# Nanobody edits at the interface with archaeal Rpo11

The target is the archaeal DNA-directed RNA polymerase subunit Rpo11.

Target sequence: MKVKVVENKTNELKVELDDSTICEALRKELWEDKALVQASYSRKHPIENPILLIQTEGKSAKKALQDAVARLEKKNDEFAKALKAAVK

Starting nanobody, numbered sequentially like the target: QVQLVESGGGLVQAGGSLRLSCAASGSIGSINAMGWYRQAPGKQRELVAAIGRRGTRFYADSVKGRFTISRDNAKNTVYLQMNSLKPGDTAVYYCNLKEKSSDRNIEYWGQGTQVTVSS

The two are predicted to dock like this:
């Protein structure tokens, strides 16, 4: 998976991702953050990579993205543990 | 539970102006952010402008200097002043509201208002 930073301002971050599923998961997780003003993604053409736009207030956009990633990692670990117990 | 009603769309000649309004009604908690998105036929919905609780404003590059977002917190209303309109601004414009509380984050969308800019 590749990540390309298109815009990097303190309160506005644009990141190109090569996975639409990860992009949507990050967008939904970002909406959990009180500092978030907007999180959305779009493509110029259907076959191009999505660009995730993150706008924040009171916390940097970078920090908000890092926090969203950390929450997803925790959720993934919790699911892996629960699945192992259930399937065993 | 929260309803967003957009108004102010219509047909306008290139170079003209329109002002969109979006009023939030219903049982509203703490409003953290409000914004405007647009979608032209055959294109993805794109962010146009956003305004946060502290009044920080964000604009898409394509509208910067021409559009102004503002909010009236007493009326739970967000505005988009659109000046120097171009045919490329033709789209359905959607209002967006983000409600934040200790228990939940809820995103609300309006039904959209058509803006058509003729050359």
């Amino acid at each position: 998976m590749k990540v390309k930073v298109v815009e990097n301002k303190t309160n506005e971050l644009k990141v190109e991702l090569d996975d639409s599923t990860i992009c949507e998961a990050l967008r939904k997780e970002l909406w959990e953050d009180k500092a978030l003003v907007q999180a959305s993604y779009s493509r110029k053409h259907p076959i191009e990579n999505p660009i995730l736009l993150i706008q924040t207030e009171g916390k940097s956009a970078k920090k908000a993205l890092q926090d969203a990633v950390a929450r997803l990692e925790k959720k993934n670990d919790e699911f892996a543990k629960a699945l192992k117990a259930a399937v065993k | 539970q929260v309803q967003l009603v957009e108004s102010g769309g219509g047909l306008v000649q290139a170079g003209g102006s329109l002002r969109l309004s979006c009023a939030a009604s219903g049982s509203i908690g703490s409003i953290n952010a409000m914004g405007w998105y647009r979608q032209a036929p055959g294109k993805q919905r794109e962010l146009v402008a956003a305004i946060g609780r502290r009044g920080t404003r964000f604009y898409a590059d394509s509208v910067k200097g021409r559009f102004t977002i503002s909010r009236d917190n007493a009326k739970n209303t967000v505005y988009l002043q659109m000046n120097s309109l171009k045919p490329g601004d033709t789209a359905v414009y959607y209002c967006n509201l983000k409600e934040k509380s200790s228990d939940r984050n809820i995103e609300y969308w309006g039904q959209g208002t058509q803006v058509t800019v003729s050359s």

All structures and outcomes described here are computed predictions, not experimental measurements.

## CDR2 and CDR3 along the target surface

The first mutant pairs p.Gly55Leu with p.Glu107Asp. Gly55 in CDR2 only grazes target Glu57, while Glu107 in CDR3 forms a salt bridge with target Arg27 and rests against target Trp31. The pair is predicted to diminish binding, so the starting sequence remains the working design. No reliable pose emerges. Aspartate may be too short to replace glutamate, or leucine may strain a turn suited to glycine.

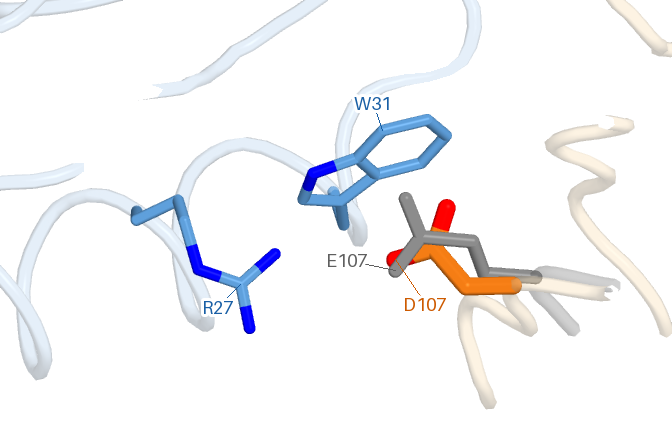
The p.Glu107Asp edit, overlaid on the earlier pose near target Arg27 and Trp31, with the old side chain gray, the new one orange and target residues blue. The close-ups each come from a single predicted structure, whose polar contacts are dashed; the text counts only contacts that most of the models share.

Next, p.Ile51Leu and p.Phe58Val alter CDR2. Ile51 has marginal contact with target Val37, whereas Phe58 lies across target Asn11, Glu12, Val37 and Gln55. Predicted binding is weaker, and the mutant is dropped. Its placement is uncertain, but valine probably cannot cover the patch that the aromatic ring spans.

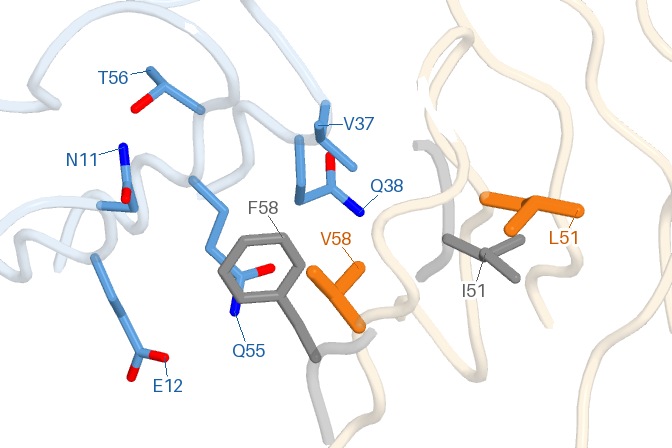
The p.Phe58Val and p.Ile51Leu edits with target Asn11, Glu12, Val37 and Gln55.

Another CDR2 mutant carries p.Gly52Arg and p.Thr56Ile. Gly52 sits at the fringe of target Val37 and Glu57, and Thr56 packs against that glutamate, hydrogen-bonding to it through both backbone and side chain. The result is a large predicted loss, and neither edit is kept. The model finds no dependable pose. Isoleucine lacks the hydroxyl of threonine, and arginine may not fit where glycine sat.

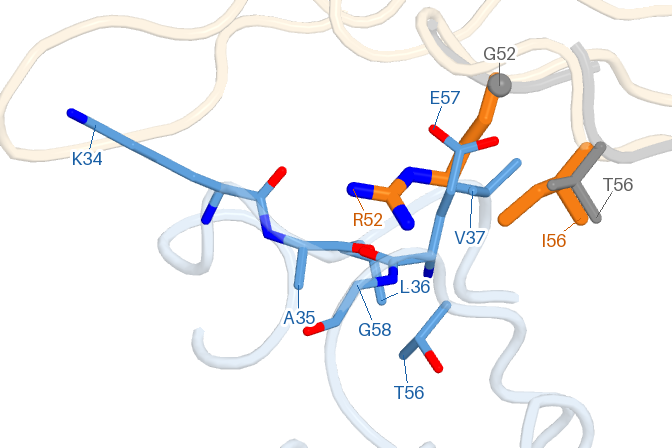
The p.Gly52Arg and p.Thr56Ile edits on the earlier pose, beside target Val37 and Glu57.

The edits p.Ile51Thr and p.Arg54Phe replace the isoleucine that brushes target Val37 and an arginine that leans on target Glu57, bonding to it through the binder backbone. They are predicted to be tolerated, without displacing the working design. Thr51 and Phe54 reproduce the old contacts, and the backbone of binder Gly55 adds a hydrogen bond to Glu57. A backbone bond needs no particular side chain, which may explain why the charge seems dispensable.

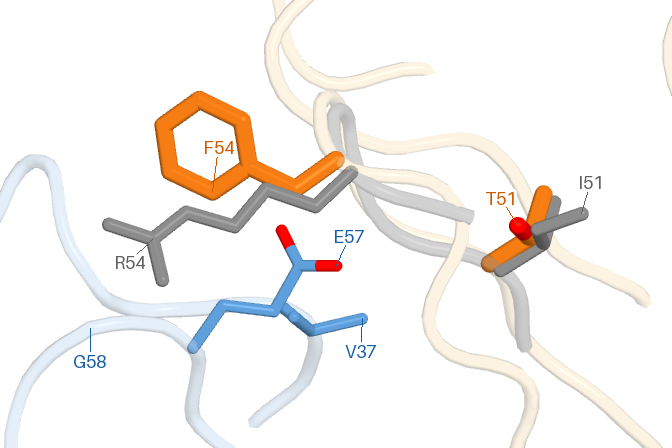
The p.Arg54Phe and p.Ile51Thr edits near target Val37, Glu57 and Gly58.

In CDR3, p.Lys98Arg accompanies p.Lys100Thr. Lys98 lies against target Trp31 and hydrogen-bonds to the backbone of target Asp33, while Lys100 rests on target Lys34. Predicted binding is about the same, and the edits are not retained. Arg98 stays on Trp31 but loses the hydrogen bond and approaches the like-charged target Arg27; Thr100 makes only glancing contacts. Binder Ala33 gains packing on Trp31 as framework packing loosens. Removing one like-charge pairing may offset creating another.

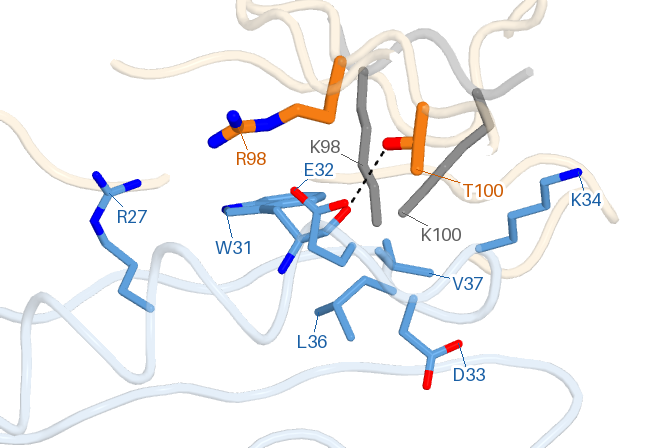
The p.Lys98Arg and p.Lys100Thr edits with target Arg27, Trp31, Asp33 and Lys34.

The following mutant joins p.Phe58Met to p.Glu107Asp, replacing the ring over target Asn11, Glu12, Val37 and Gln55 and the salt-bridge partner of target Arg27. It is predicted to be strongly damaging and is discarded. No pose can be trusted. Flexible methionine may substitute poorly for a flat ring, although the shorter aspartate could also be responsible.

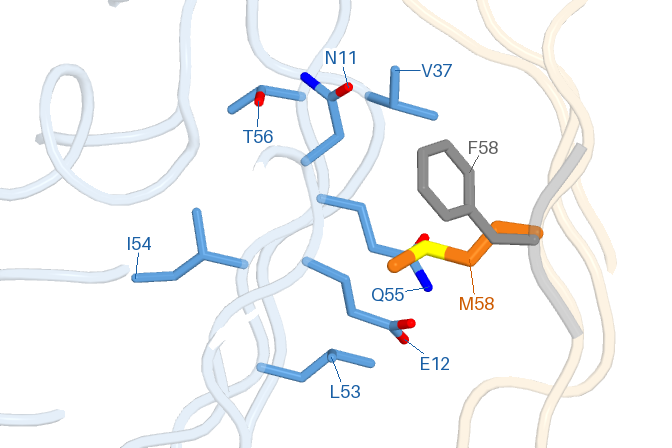
The p.Phe58Met edit, superposed on the earlier pose with target Asn11, Glu12, Val37 and Gln55.

With p.Lys98Phe and p.Asn105Phe, aromatic rings replace polar CDR3 residues. Lys98 contacts target Trp31 and Asp33, and Asn105 hydrogen-bonds to target Glu32 and the Trp31 backbone. The predicted effect is neutral, leaving the working design unchanged. Both rings settle on Trp31, and Phe105 also reaches target Glu32 and Lys34. This packing plausibly compensates for the missing hydrogen bonds and some lost framework contacts.

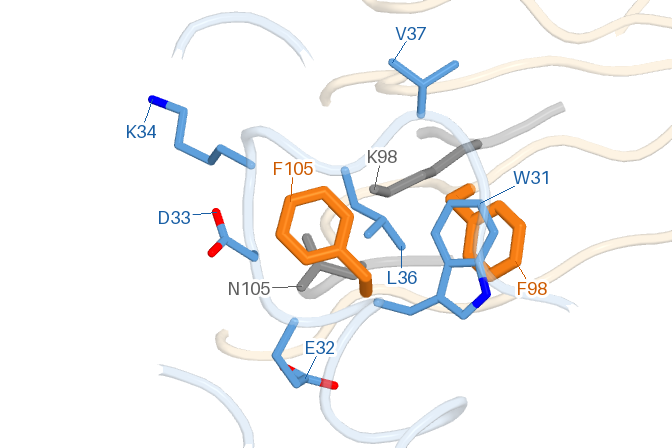
The p.Asn105Phe and p.Lys98Phe edits around target Trp31, Glu32 and Lys34.

On its own, p.Arg54Leu replaces the CDR2 arginine that lies against target Glu57. Leucine is predicted to be tolerated, with no advantage, and is not adopted. It preserves the packing and backbone hydrogen bond, though some contacts lapse elsewhere. As with phenylalanine, the main chain appears to matter more here than the charge.

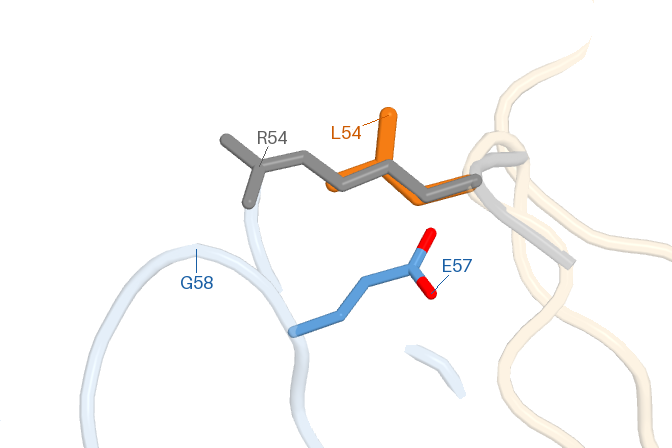
The p.Arg54Leu edit next to target Glu57 and Gly58.

The single edit p.Lys100Met changes the CDR3 lysine resting on target Lys34. It is predicted to boost binding and enters the working design. Met100 packs on the same lysine, while binder Leu47 loses touch with target Leu53 and binder Asn105 gives up a hydrogen bond to target Glu32. Methionine likely helps by keeping a long side chain while removing repulsion between positive charges.

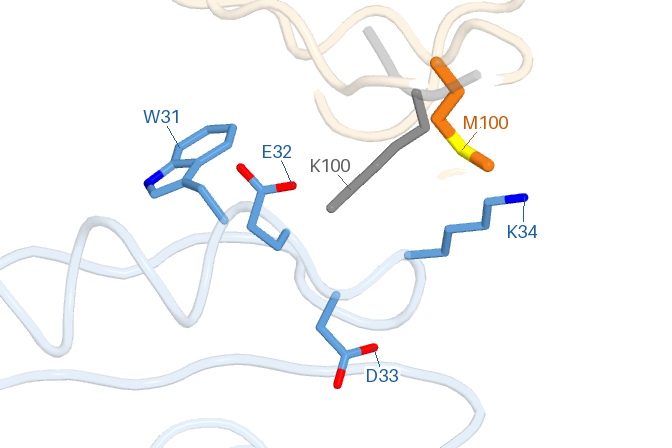
The p.Lys100Met edit beside target Lys34 and its neighbors Trp31, Glu32 and Asp33.

On this background, p.Gly52Met is combined with p.Lys98Met. Gly52 skirts target Val37 and Glu57, and Lys98 now hydrogen-bonds to the backbones of target Trp31 and Asp33 while lying on the tryptophan. Predicted binding is much weaker, so both edits are set aside. The pose is unresolved. Because phenylalanine is tolerated at position 98 in an earlier pair, crowding at position 52 is the likelier cause.

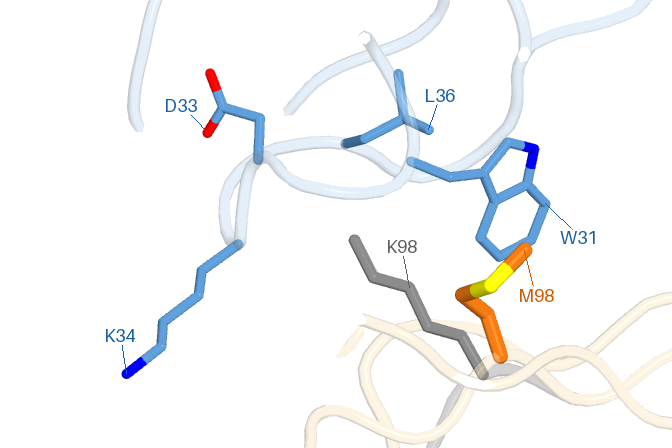
The p.Lys98Met edit on the earlier pose, with target Trp31, Asp33, Lys34 and Leu36.

## CDR1 and its neighboring loops near target residues 31–38

One mutant brings together p.Asn32Ser in CDR1 and p.Arg54Tyr in CDR2. Asn32 hydrogen-bonds to the backbone of target Lys34, and Arg54 contacts target Glu57. The combination is predicted to destabilize the complex and is not carried forward. Tyr54 keeps the Glu57 contacts, but Ser32 merely brushes target Leu36, and binder Phe58 slips off target Glu12. Given the earlier tolerance at position 54, suspicion falls on serine being too short to reach Lys34.

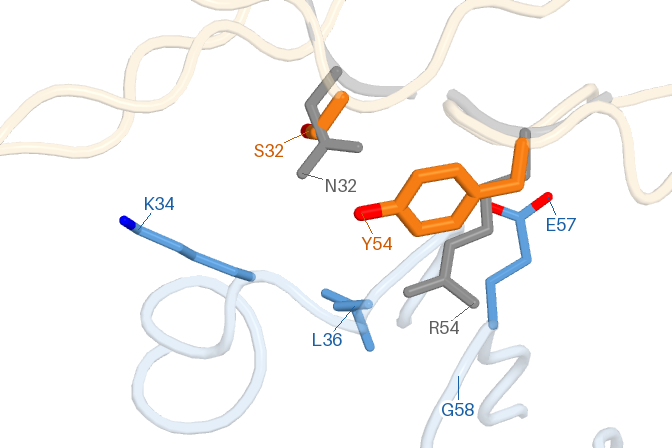
The p.Arg54Tyr and p.Asn32Ser edits with target Lys34, Leu36 and Glu57.

The edit p.Ala50Leu enlarges a CDR2 residue that sits against target Gln38. A predicted loss follows, and alanine stays. Leu50 still touches Gln38, but the pose shifts: binder Ala33 and Tyr37 lose their packing on target Val37 and Gln38, respectively, and binder Asn32 switches from target Lys34 to Leu36. Despite new CDR3 contacts, the added bulk seems to push the nanobody out of a close fit.

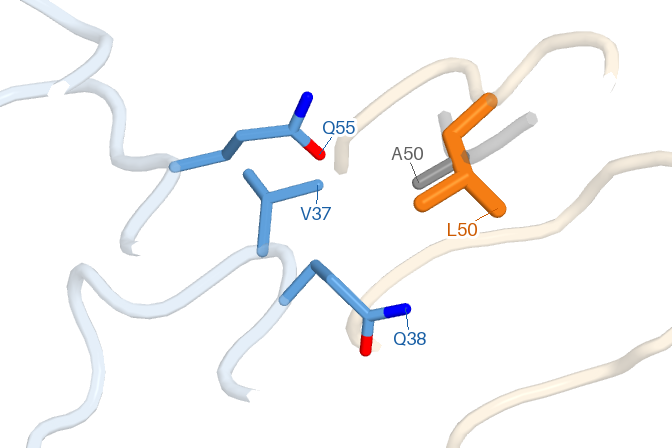
The p.Ala50Leu edit facing target Val37, Gln38 and Gln55.

Next come p.Ala33Ser and p.Asn105Pro. Ala33 in CDR1 packs against target Val37, while Asn105 in CDR3 hydrogen-bonds to the backbones of target Trp31 and Glu32. Together they are predicted to be advantageous, and both join Met100 in the working design. Ser33 keeps the packing and adds a hydrogen bond to the Val37 backbone. Pro105 rests on Glu32 without hydrogen bonding and may stiffen the loop. Their separate contributions are unknown.

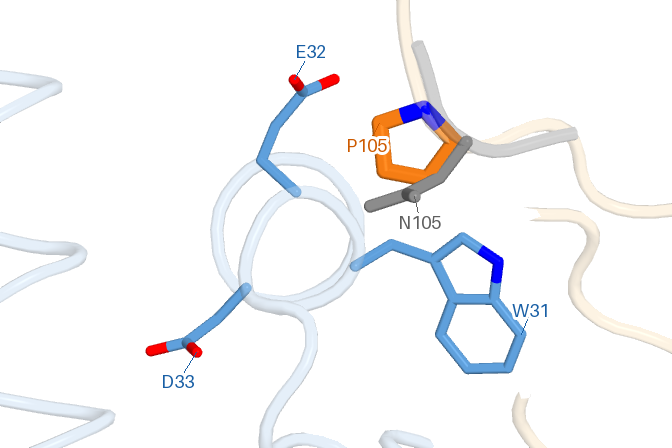
The p.Asn105Pro edit near target Trp31, Glu32 and Asp33.

The pair p.Met34Thr and p.Gly52Arg alters residues with little direct contact: Met34 in CDR1 grazes target Gln38, and Gly52 borders target Val37 and Glu57. It is predicted to diminish binding sharply and is abandoned. No credible pose is obtained. Every mutant that enlarges Gly52 fares this way, suggesting a lack of room, although each carries a second edit; here, threonine might also disturb the nanobody core.

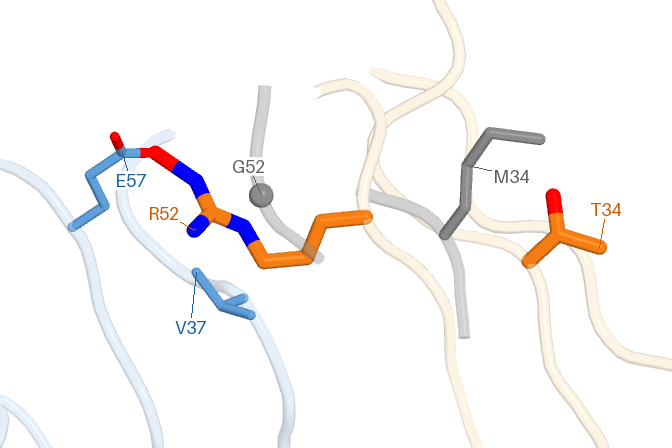
The p.Gly52Arg and p.Met34Thr edits near target Val37 and Glu57.

In CDR3, p.Lys98Val and p.Pro105His replace the lysine bonded to the backbones of target Trp31 and Asp33 and the proline on target Glu32. Predicted binding is weaker, and the working design stands. Both new residues pack on Trp31, but the lysine's hydrogen bonds vanish, binder Glu107 leaves Trp31, and binder Asn32 trades target Lys34 for Leu36. Valine may offer too little surface to compensate as phenylalanine perhaps does, and any stiffening from proline is lost.

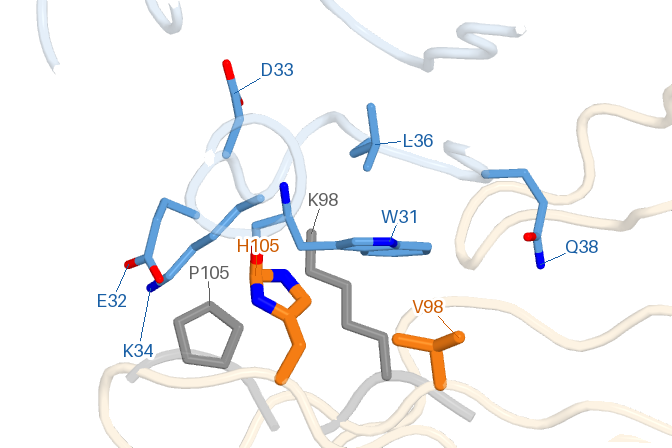
The p.Lys98Val and p.Pro105His edits with target Trp31, Glu32 and Asp33.

The lone edit p.Ile31Ser affects a CDR1 residue that has no consistent contact with the target. It is predicted to be highly damaging, so isoleucine is retained. Ser31 makes no steady contact either. Binder Asn32 loses its bond to target Lys34 and binder Glu107 its salt bridge to target Arg27, while binder Gly55 gains a bond to target Glu57. Direct contacts do not explain the result; isoleucine may support the shape of the loop.

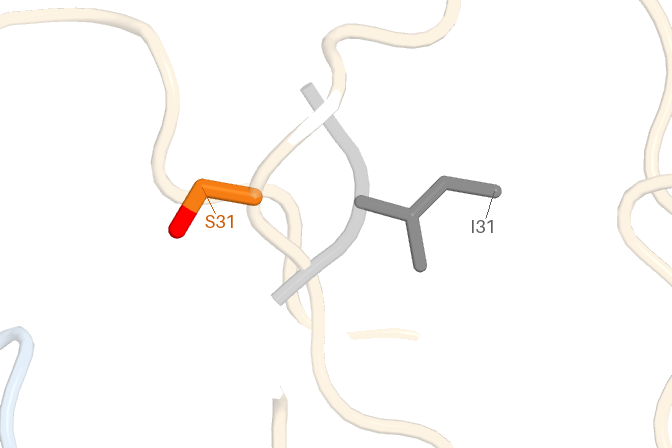
The p.Ile31Ser edit, with the old binder overlaid on the new pose and no target residue close enough to draw.

Another mutant combines p.Lys98Gln with the reversion p.Met100Lys. Lys98 engages target Trp31 and Asp33, and Met100 lies on target Lys34. The predicted loss is large, and neither edit is kept. Gln98 holds on to Trp31 but not Asp33. Lys100 bonds to the backbones of both, yet returns a positive charge to Lys34, with which binder Asn32 loses its hydrogen bond. Renewed repulsion fits the earlier methionine result, though glutamine may contribute.

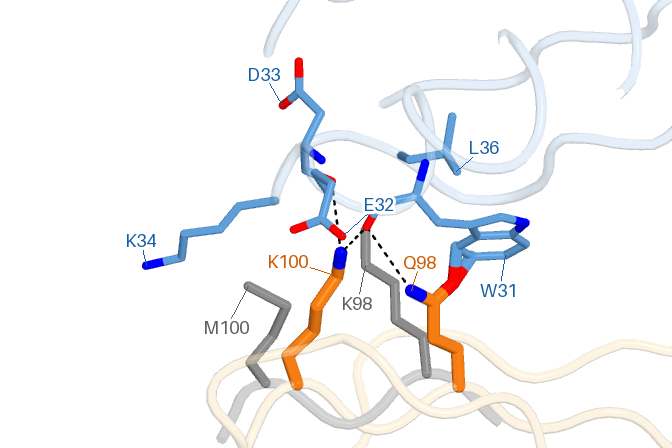
The p.Lys98Gln and p.Met100Lys edits beside target Trp31, Asp33 and Lys34.

With p.Asn32Glu, an acid replaces the CDR1 asparagine bonded to the backbone of target Lys34. This edit is predicted to destabilize the complex and is left out. The nanobody adopts a different pose, in which the new glutamate forms a salt bridge with target Arg27 and hydrogen-bonds to target Trp31 and the backbone of target Ala39. These attractive local contacts apparently do not make up for leaving the original arrangement.

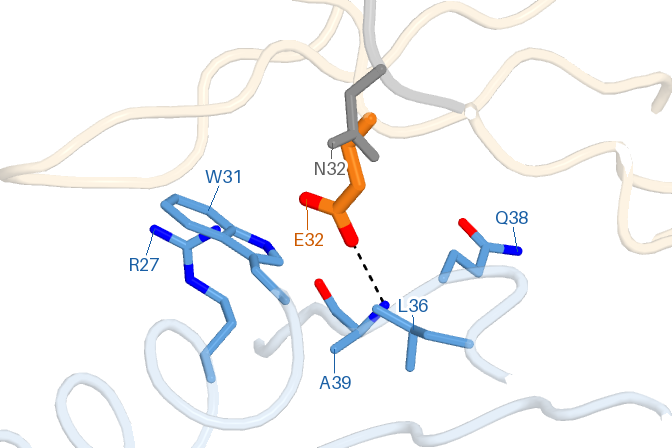
The p.Asn32Glu edit, with the old binder overlaid on the new pose near target Arg27, Trp31 and Ala39.

The edits p.Gly35Ser and p.Ser102Asp change a CDR1 glycine just within reach of target Gln38 and a CDR3 serine with no persistent target contact. The pair is predicted to stabilize the complex, and both enter the working design. Ser35 hydrogen-bonds to Gln38, which no longer packs against binder Ala50. Asp102 stays clear of the target, but binder Asp103 gains a salt bridge with target Lys34, and binder Pro105 reaches target Trp31. The new hydrogen bond, an adjustment of CDR3, or both may be responsible.

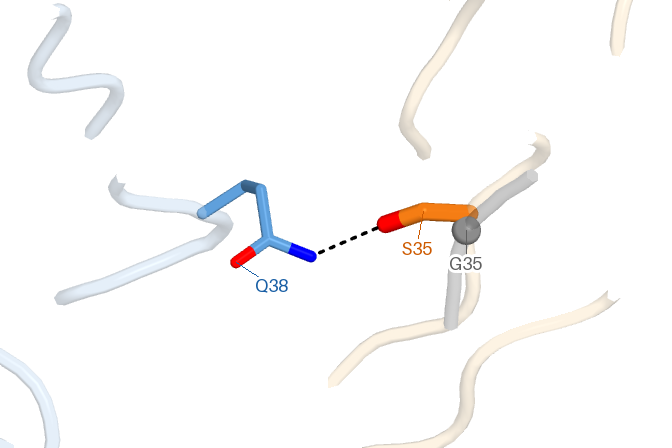
The p.Gly35Ser edit beside target Gln38.

## The interface as a whole

The best design carries p.Ala33Ser, p.Gly35Ser, p.Lys100Met, p.Ser102Asp and p.Asn105Pro. Its predicted binding is far stronger than that of the starting nanobody, although the modelled interface is only moderately confident.

Final sequence: QVQLVESGGGLVQAGGSLRLSCAASGSIGSINSMSWYRQAPGKQRELVAAIGRRGTRFYADSVKGRFTISRDNAKNTVYLQMNSLKPGDTAVYYCNLKEMSDDRPIEYWGQGTQVTVSS

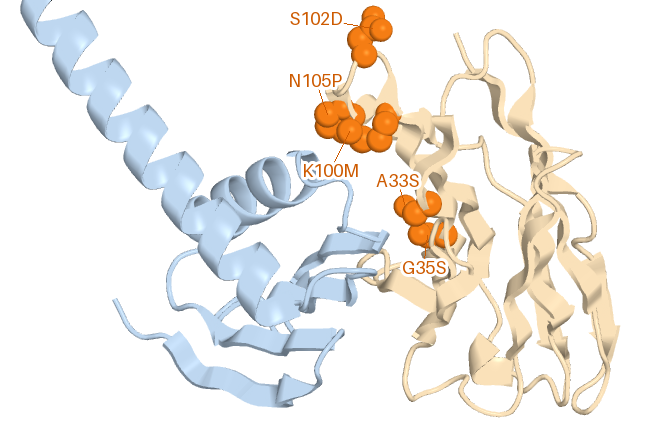
The final complex, with the target pale blue, the binder pale orange and side chains that differ from the start shown as orange spheres.

Around target Val37 and Gln38, the predictions favor small polar side chains. Binder Ser33 bonds to the Val37 backbone, while binder Ser35, Tyr37 and Asn96 bond to Gln38. Binder position 50 is best kept small. Asn32, bonded to the target Lys34 backbone, is preferred over glutamate and probably serine, and Ile31 is worth preserving despite its lack of direct contact.

Target Glu57 is held largely by the backbone of binder residues 53–56, together with the Thr56 side chain. Position 54 accepts leucine or phenylalanine. The paired edits argue, less conclusively, for keeping Gly52, Thr56 and the Phe58 ring that covers target Asn11, Glu12, Val37 and Gln55.

Near target Trp31 and Lys34, the predictions favor a long uncharged residue such as methionine at binder position 100, with Asp103 available to pair with Lys34. No tested mutant improves on Lys98, which combines packing with backbone hydrogen bonds. Pro105 and Glu107 both rest on Trp31, although the Glu107 salt bridge is absent from the final model. The changes to avoid are a positive charge against target Lys34, added bulk at binder positions 50 and probably 52, shortening Glu107 (tested only in pairs), and new contacts that come at the price of displacing the pose.